# Side-chain swaps in a nanobody against an Oceanimonas universal stress protein

The target is a universal stress protein from Oceanimonas.

Target sequence: MSVITHILYATDFSDGAAEAAALARDLAEVHGARLHLLHVITELDDRHRRGIPASVMEAFVKEVKTQAMADLHSFQRRYFQGLENQLTTELRLGHSADEILASATETGASLIVLGTRSRRGMEKWLIGSTAERVLRQSALPVLTVPKRS

Starting nanobody, numbered sequentially along the chain: QVQLQESGGGLVAAGGSLRLSCAASGNTSGIDVMGWYRQAPGKERELVASITSGGSTKYADSVKGRFTISRDNAKNTVYLAMASLKPEDTAVYYCAAEADLSKGRPPWFIRIIMYWGQGTQVTVSS

Folding the sequences together gives this model.
């Protein structure tokens, strides 16, 4: 019986996502695990709202939601085709690390997989603030997957 | 957790008809939108048709007038009646169900979960 039964893979669609997606897929297939594909739209903080009318904010959020859903479908098709019976996708809006941890709890995840963000042209690899917070705060195993430079 | 089971695919001659069905089971209380996507060899997956629990429908331009989506809310089942089939309609057809937990919440609250079926092959011979 496998220890890895439910994998949460969170992506920000960055150029490092290909390696993380491939590893999450391999782990799901090898272990017969369910895969939960999550994207978190970063919440706009209060300092940037500037008294925006509610109707304008609603239209903006609707457009962002529509685009993020399209991106998530495209991402799933690109990396997870053939895995549909093991796959669920989820879109959230909020603080990335908090929503990743909440989704992991709610889905009963046994492993969290994240890509790390690497900067183009950088001589060294940097871990993003979302991955750092998840690693620090998670009670679950966390696998971070760097992009090859 | 929701499971989607498709049926009704198969081989059909051009000009023929098929009817796909997809039943949702499990914790279905949050599901509002159900529908069908398709993916042909070498092409991107595309929305074919969707229907809300209230009966509002959406169709891809390529299937308007030929395909009809319908839904039995009591059975959590969606149907795609496909008529005047063309070889271009050959694809794997995937049932999808969307649980939009954002409804009734402020517009800045977003939580959407998407469930997928395993897919059913539709092949239209020329």
């Amino acid at each position: 019986m496998s220890v890895i039964t439910h994998i949460l893979y969170a992506t920000d669609f960055s150029d490092g996502a290909a390696e993380a997606a491939a590893l999450a897929r391999d782990l799901a297939e090898v272990h017969g695990a369910r895969l939960h594909l999550l994207h978190v739209i970063t919440e706009l903080d209060d300092r940037h709202r500037r008294g925006i009318p509610a109707s304008v904010m609603e239209a903006f959020v609707k457009e962002v939601k529509t685009q993020a859903m399209a991106d998530l479908h495209s991402f799933q098709r690109r990396y997870f085709q053939g895995l549909e019976n093991q796959l669920t996708t989820e879109l959230r809006l909020g603080h990335s690390a908090d929503e990743i941890l909440a989704s992991a709890t709610e889905t009963g995840a046994s492993l969290i997989v994240l890509g790390t963000r690497s900067r183009r042209g950088m001589e060294k690899w940097l871990i993003g603030s979302t991955a750092e917070r998840v690693l620090r705060q998670s009670a679950l195993p966390v696998l971070t997957v760097p992009k090859r430079s | 957790q929701v499971q989607l089971q498709e049926s009704g695919g198969g081989l059909v001659a051009a000009g023929g008809s098929l009817r796909l069905s997809c039943a949702a089971s499990g914790n279905t209380s949050g599901i509002d939108v159900m529908g069908w996507y398709r993916q042909a060899p070498g092409k991107e997956r595309e929305l074919v048709a969707s229907i809300t629990s209230g009966g509002s429908t959406k169709y891809a331009d390529s299937v308007k007038g030929r395909f009809t989506i319908s839904r039995d809310n009591a059975k959590n089942t969606v149907y795609l009646a496909m008529a005047s089939l063309k070889p271009e309609d050959t694809a794997v057809y995937y049932c999808a169900a969307e649980a939009d937990l954002s409804k009734g919440r402020p517009p800045w609250f977003i939580r959407i979960i998407m469930y997928w079926g395993q897919g059913t092959q539709v092949t239209v011979s020329s």

All structures and binding effects described here were computed, not measured.

## Tryptophan in place of Tyr115

Tyr115, in the nanobody's CDR3 loop, rested against Thr88 on a target strand. Swapping it for tryptophan was predicted to strengthen binding. The new ring met the same threonine, perhaps covering it more fully. This mutant became the template, the best design so far, on which further swaps were built and judged.

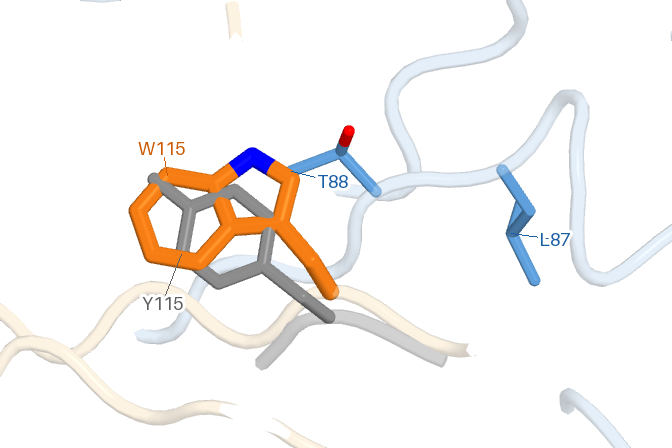
Tryptophan in place of Tyr115 near target Leu87 and Thr88, with the old side chain gray, the new one orange and target residues blue. Each close-up shows one of several predicted models, with close polar atoms joined by dashes; the text counts only contacts that most of the models share.

## Leucine in place of Arg111

Arg111 of CDR3 formed salt bridges with the target's Glu90 and Glu106 and lay against Arg92 despite their like charges. With leucine here, predicted affinity was far lower. The mutant had no reliable docked position, so its contacts could not be read. Leucine cannot pair with glutamates, and losing those bridges probably outweighed any relief from repulsion.

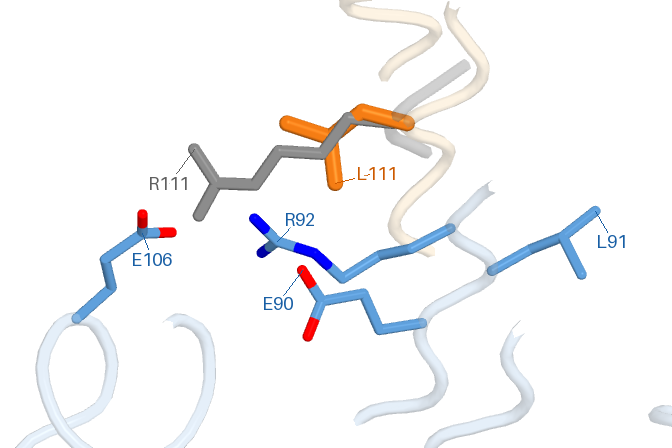
Leucine in place of Arg111, with target Glu90, Arg92 and Glu106.

## Arginine in place of Trp108

Trp108, also in CDR3, leaned on the target's Arg49. Arginine at this position was predicted to weaken binding, and the template kept tryptophan. The arginine gave up Arg49 and formed salt bridges with target Glu43 and Asp46. Exposed charge pairs compete with water, and these apparently did not make up for the large aromatic ring.

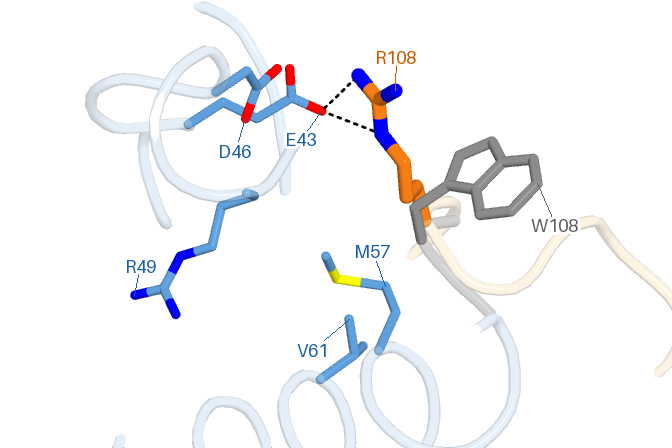
Arginine in place of Trp108, with target Glu43, Asp46 and Arg49.

## Glutamate in place of Met114

Met114 of CDR3 touched Met69 and His73 on a target helix, while its backbone hydrogen-bonded to that of target Thr89. Glutamate was predicted to be advantageous and entered the template. It preserved these contacts and added a hydrogen bond to His73. Its carbon stem seemed to do methionine's packing while its tip supplied a partner for the histidine.

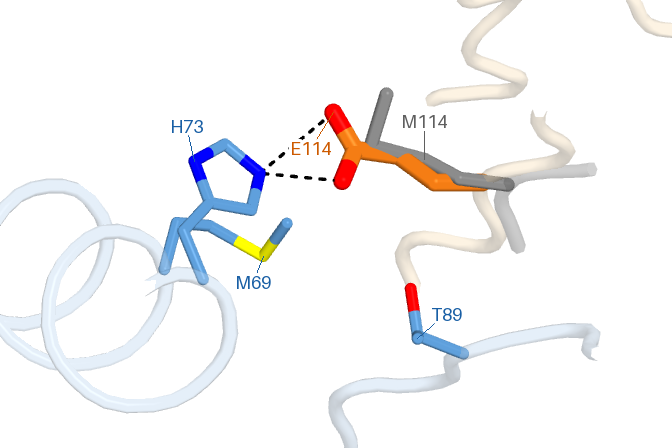
Glutamate in place of Met114, with target Met69, His73 and Thr89.

## Leucine in place of Glu114

The next mutant put leucine where Glu114 had packed against target Met69 and His73 and hydrogen-bonded to the latter. Predicted affinity was lower, so glutamate stayed. Leucine still touched His73 and kept the backbone bond to Thr89, but lost Met69 and the side-chain hydrogen bond. The nanobody's Pro107 also left target Met57. Hydrophobic character alone did not appear sufficient here.

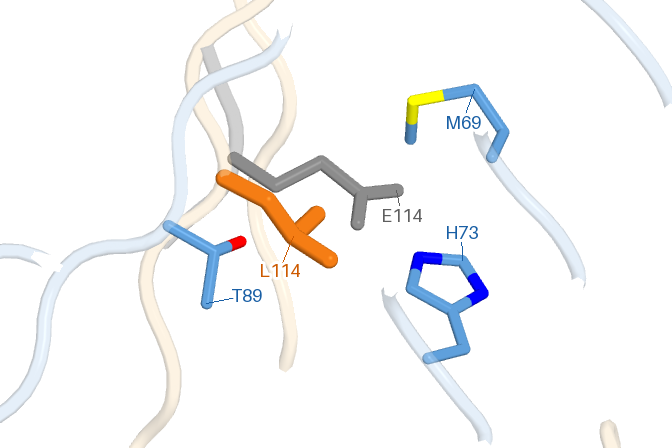
Leucine in place of Glu114, with target Met69, His73 and Thr89.

## Isoleucine, asparagine and phenylalanine in place of Ser102, Arg111 and Ile113

Among these CDR3 residues, Ser102 only grazed target Lys65, Arg111 bridged to Glu90 and Glu106, and Ile113 lay against Glu90. Together the swaps were predicted to be severely damaging, and none was kept. No dependable arrangement of the complex emerged. Removing Arg111 was a plausible cause, given the earlier leucine mutant, but the effects of the three swaps could not be separated.

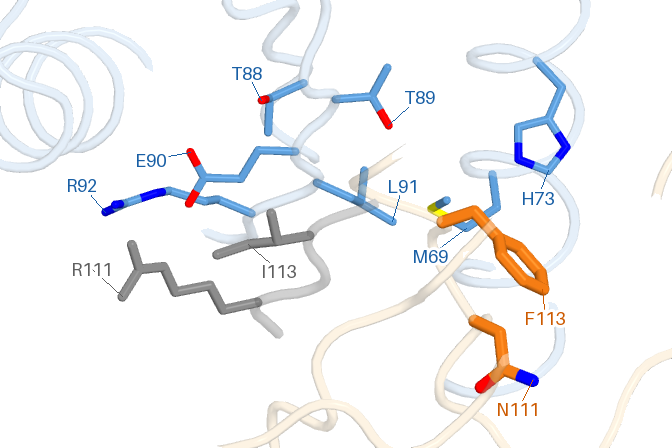
Asparagine in place of Arg111 and phenylalanine in place of Ile113, laid onto the template's pose near target Glu90, Leu91 and Arg92.

## Arginine in place of Trp115

The template's Trp115 sat against target Thr88. Replacing it with arginine was predicted to weaken binding, and the swap was dropped. Arginine still reached Thr88 but brought a positive charge close to the target's Arg34, a likely source of repulsion. Elsewhere, the nanobody's Gln1 came away from Arg34, its Glu114 left Met69, and its Trp116 lost a hydrogen bond to target Gln76.

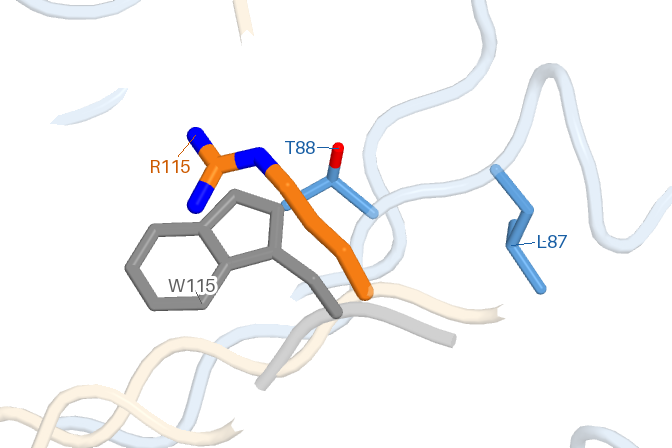
Arginine in place of Trp115, with target Leu87 and Thr88.

## Arginine in place of Glu114

This swap reversed the charge of Glu114, which touched target Met69 and hydrogen-bonded to His73. The mutant's predicted affinity was lower, and the template stood. Arginine kept a hydrogen bond and packing with His73, along with the backbone bond to Thr89. As with leucine, however, Met69 was lost and the nanobody's Pro107 left target Met57. Bonding to the histidine therefore seemed only part of glutamate's value.

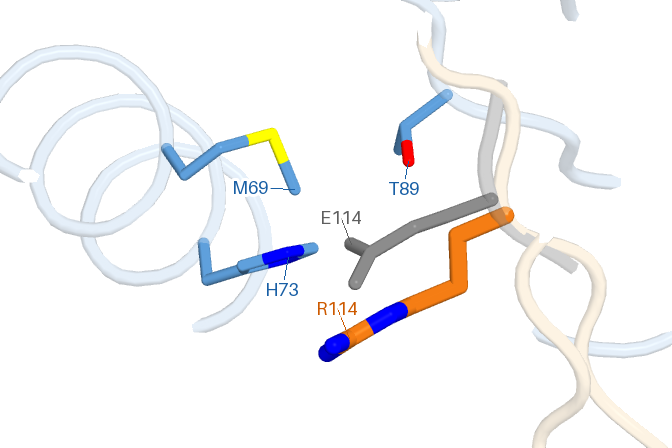
Arginine in place of Glu114, with target Met69, His73 and Thr89.

## Leucine, phenylalanine and valine in place of Ala99, Pro107 and Ile110

Within CDR3, Ala99 had no lasting target contact, and Pro107 touched the target's helical Met57 and Val61. Ile110 lay against target Val61, Lys65, Leu91, Arg92 and Leu93, with a backbone hydrogen bond to Leu93. The combination was predicted to strengthen binding and became the template.

Leu99 likewise made no consistent contact, while Phe107 spread across Met57, Glu58 and Val61. The smaller Val110 released Val61 and Arg92 but kept its other contacts. A broader hydrophobic face on the helix may have helped, though no swap was tested alone.

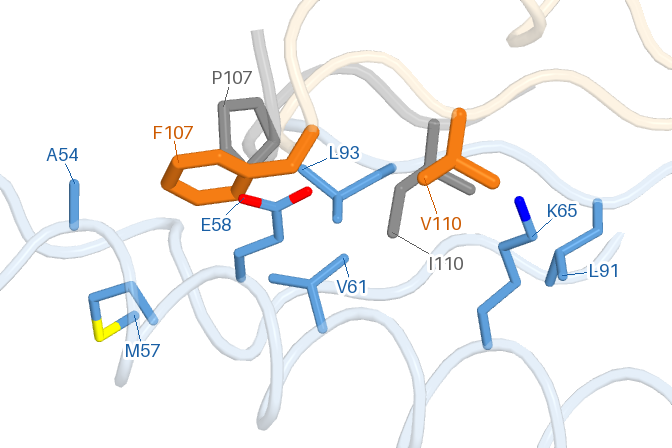
Phenylalanine in place of Pro107 and valine in place of Ile110, with target Met57, Glu58, Val61, Lys65, Leu91 and Leu93.

## Leucine in place of Ile112

Ile112 of CDR3 nestled between the target's helical Lys65 and Met69 and its strand residue Leu91, with which it shared a backbone hydrogen bond. Leucine was predicted to be tolerated, with about the same affinity, and isoleucine remained. Contact with Lys65 disappeared, as did packing between the nanobody's Gln118 and target Asn85. Keeping Met69, Leu91 and the backbone bond was apparently enough.

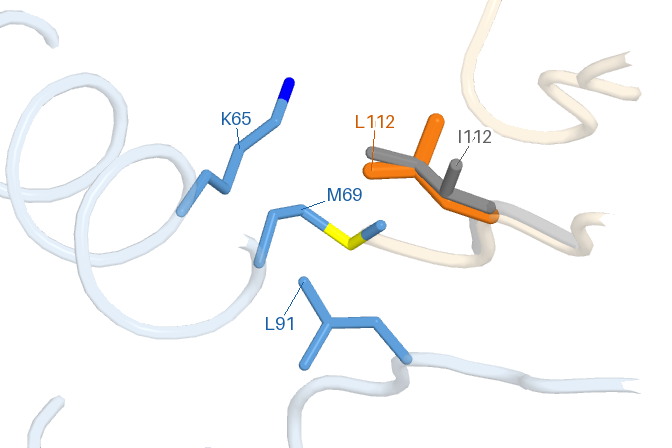
Leucine in place of Ile112, with target Lys65, Met69 and Leu91.

## Arginine in place of Trp115 on the updated template

Trp115 still rested on target Thr88 when arginine was tried in this newer background. The swap was predicted to be damaging and was not adopted. Arginine packed against Thr88 and hydrogen-bonded to it, but again sat near target Arg34.

The framework contacts shifted too. The nanobody's Gln39 gained packing with target Gln81 and its Arg45 a hydrogen bond to Gln76, while its Gln1 lost Arg34 and its Tyr37 lost His73. The new bonds seemingly could not offset the charge repulsion and the missing ring.

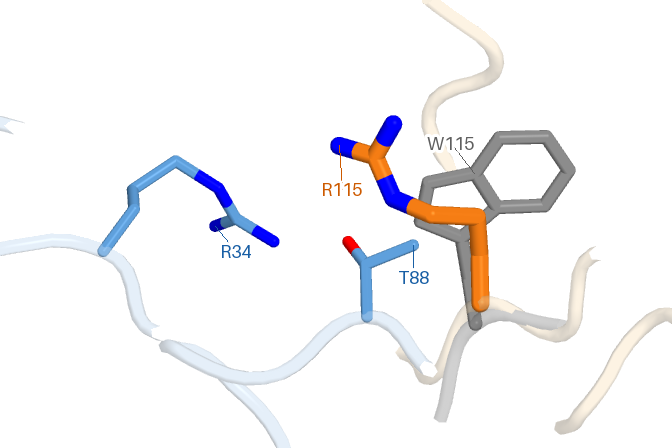
Arginine in place of Trp115, with target Arg34 and Thr88.

## Lysine in place of Glu114

Here lysine replaced the glutamate that touched target Met69 and His73. It was predicted to weaken binding, leaving the template unchanged. Only the backbone bond to Thr89 survived. Of the residues tried at this position, glutamate alone both reached Met69 and hydrogen-bonded to His73, which may explain its advantage.

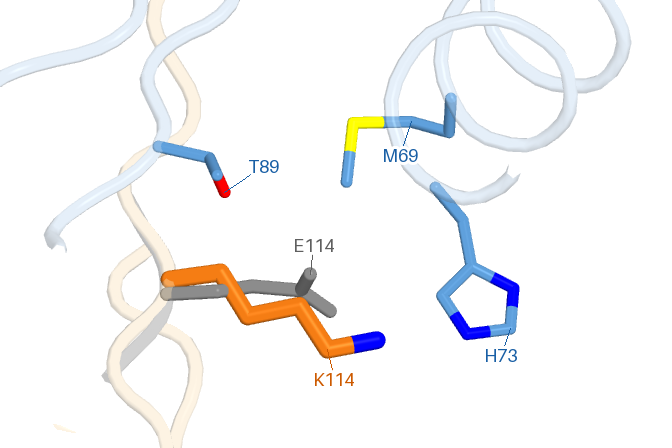
Lysine in place of Glu114, with target Met69, His73 and Thr89.

## Proline in place of Arg111

Arg111, still paired with target Glu90 and Glu106, was swapped for proline. Predicted affinity was much lower, and arginine was retained. The mutant could not be placed on the target with confidence. Proline might have distorted the backbone, but every mutant lacking Arg111 fared similarly, making the lost salt bridges the simpler explanation.

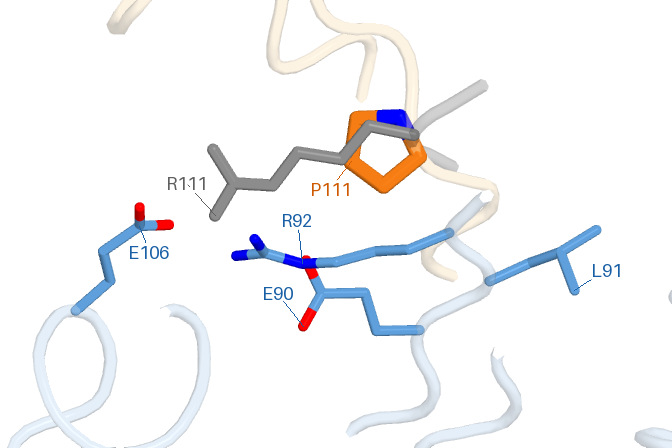
Proline in place of Arg111, laid onto the template's pose near target Glu90, Arg92 and Glu106.

## Tyrosine in place of Phe107

Phe107 covered Met57, Glu58 and Val61 on the target helix. Tyrosine left predicted affinity essentially unchanged, so phenylalanine stayed. The new residue traded Val61 for Ala54 and hydrogen-bonded to target His48, which the nanobody's Trp108 now also touched. These gains may simply have balanced the lost packing.

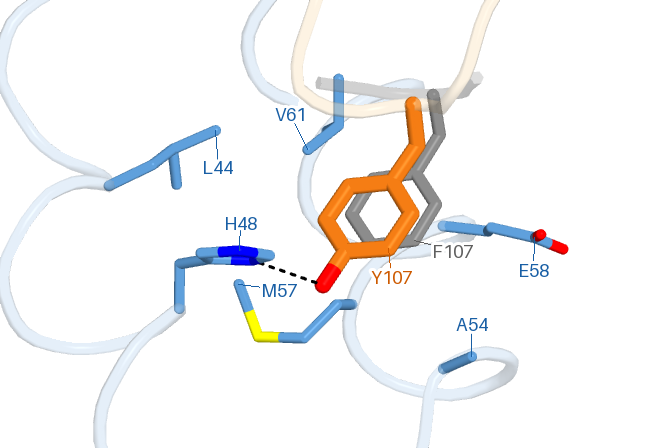
Tyrosine in place of Phe107, with target His48, Ala54, Met57, Glu58 and Val61.

## Histidine in place of Ile113

Ile113 lay against Glu90 on the target strand. Histidine was predicted to be damaging and was not carried forward. It kept that packing and added a hydrogen bond to Glu90, but the neighboring Arg111 lost its salt bridge to the same glutamate, suggesting competition for one partner. The nanobody's Gln1 also left target Arg34, and its Gln118 lost a hydrogen bond to Asn85.

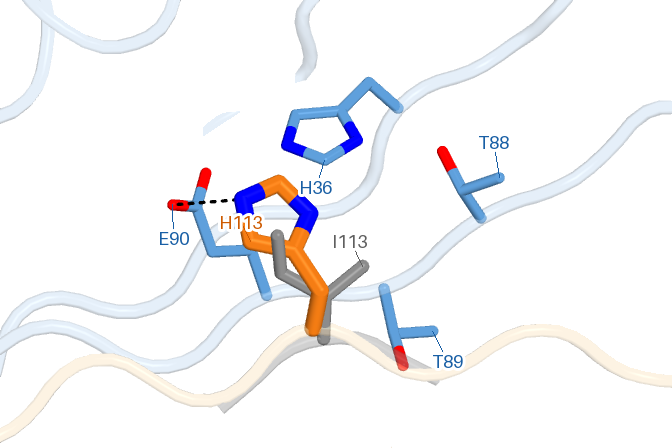
Histidine in place of Ile113, with target Thr88, Thr89 and Glu90.

## Proline in place of Ile112

Ile112 packed against target Lys65, Met69 and Leu91 and paired its backbone with Leu91. Proline was predicted to weaken binding drastically and was discarded. No trustworthy bound structure was obtained. Unlike the tolerated leucine, proline lacks a backbone amide hydrogen and fits poorly in strands, so it probably disrupted pairing with the target.

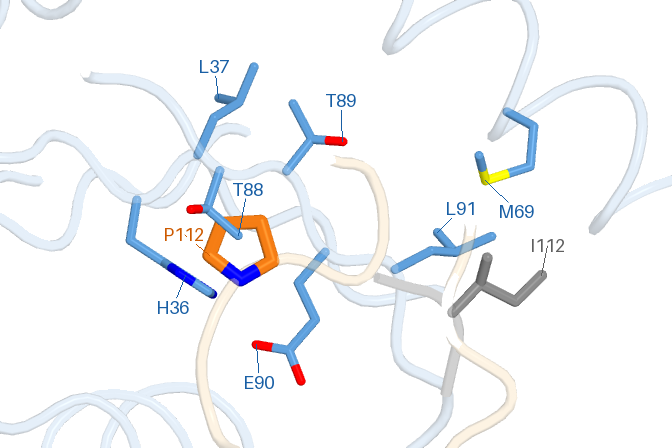
Proline in place of Ile112, laid onto the template's pose near target Met69, Glu90 and Leu91.

## Valine in place of Trp108

In this template, Trp108 only brushed the target's Leu44 and Leu93. With valine, predicted affinity was far lower, and tryptophan was kept. Valine still grazed Leu93, and the nanobody's Gln118 lost its hydrogen bond to target Asn85. These small changes did not explain so large a drop. Since arginine also fared worse, the ring may have supported the shape of CDR3 itself.

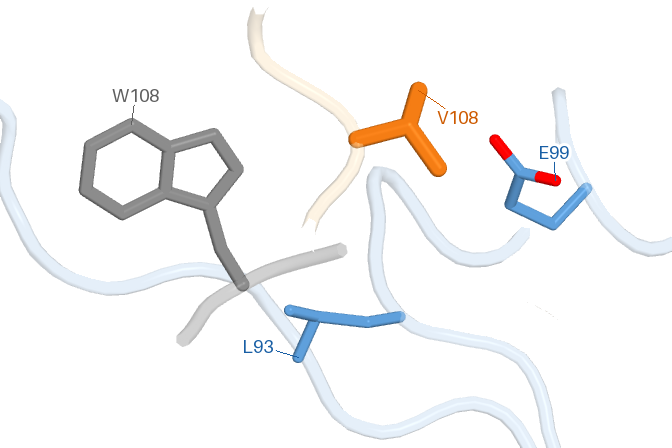
Valine in place of Trp108, with the old binder laid onto the new pose near target Leu93 and Glu99.

## What the predictions favored

The best design carried Leu99, Phe107, Val110, Glu114 and Trp115. Its interface was modelled with confidence, and its predicted affinity was far higher than that of the starting nanobody.

Final sequence: QVQLQESGGGLVAAGGSLRLSCAASGNTSGIDVMGWYRQAPGKERELVASITSGGSTKYADSVKGRFTISRDNAKNTVYLAMASLKPEDTAVYYCAAELDLSKGRPFWFVRIIEWWGQGTQVTVSS

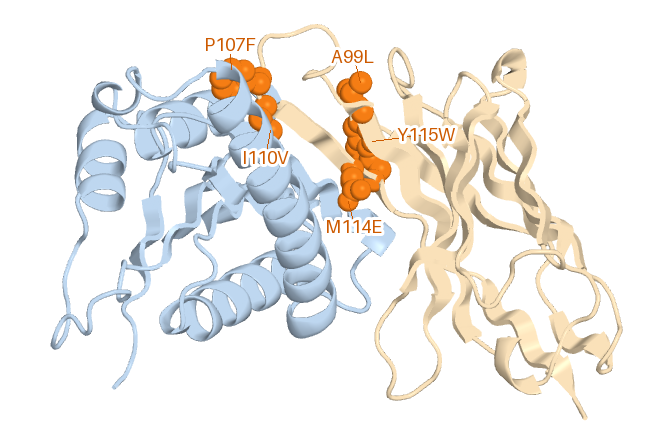
The final complex, with the target pale blue, the nanobody pale orange and side chains that differ from the start as orange spheres.

The predictions favored a CDR3 running along the target's strand, with nanobody positions 110, 112 and 114 making backbone hydrogen bonds to Leu93, Leu91 and Thr89. Aliphatic side chains suited 110 and 112, arginine at 111 engaged target Glu90 and Glu106, and glutamate at 114 fitted Met69 and His73. Aromatic rings suited 107, over the helix around target Met57, and 115, over Thr88. Tryptophan was preferred at 108 despite its sparse contacts. Framework residues, never swapped, extended the interface, notably Trp116 against target His73, Gln76 and Glu84, and Arg45 in a salt bridge with Glu84.

The predictions argued against replacing the nanobody's Arg111 or Trp108, and against proline at 112, histidine at 113, leucine or a positive charge at 114, and arginine at 115 near target Arg34. New hydrogen bonds and salt bridges brought no predicted gain when they came at the cost of existing contacts.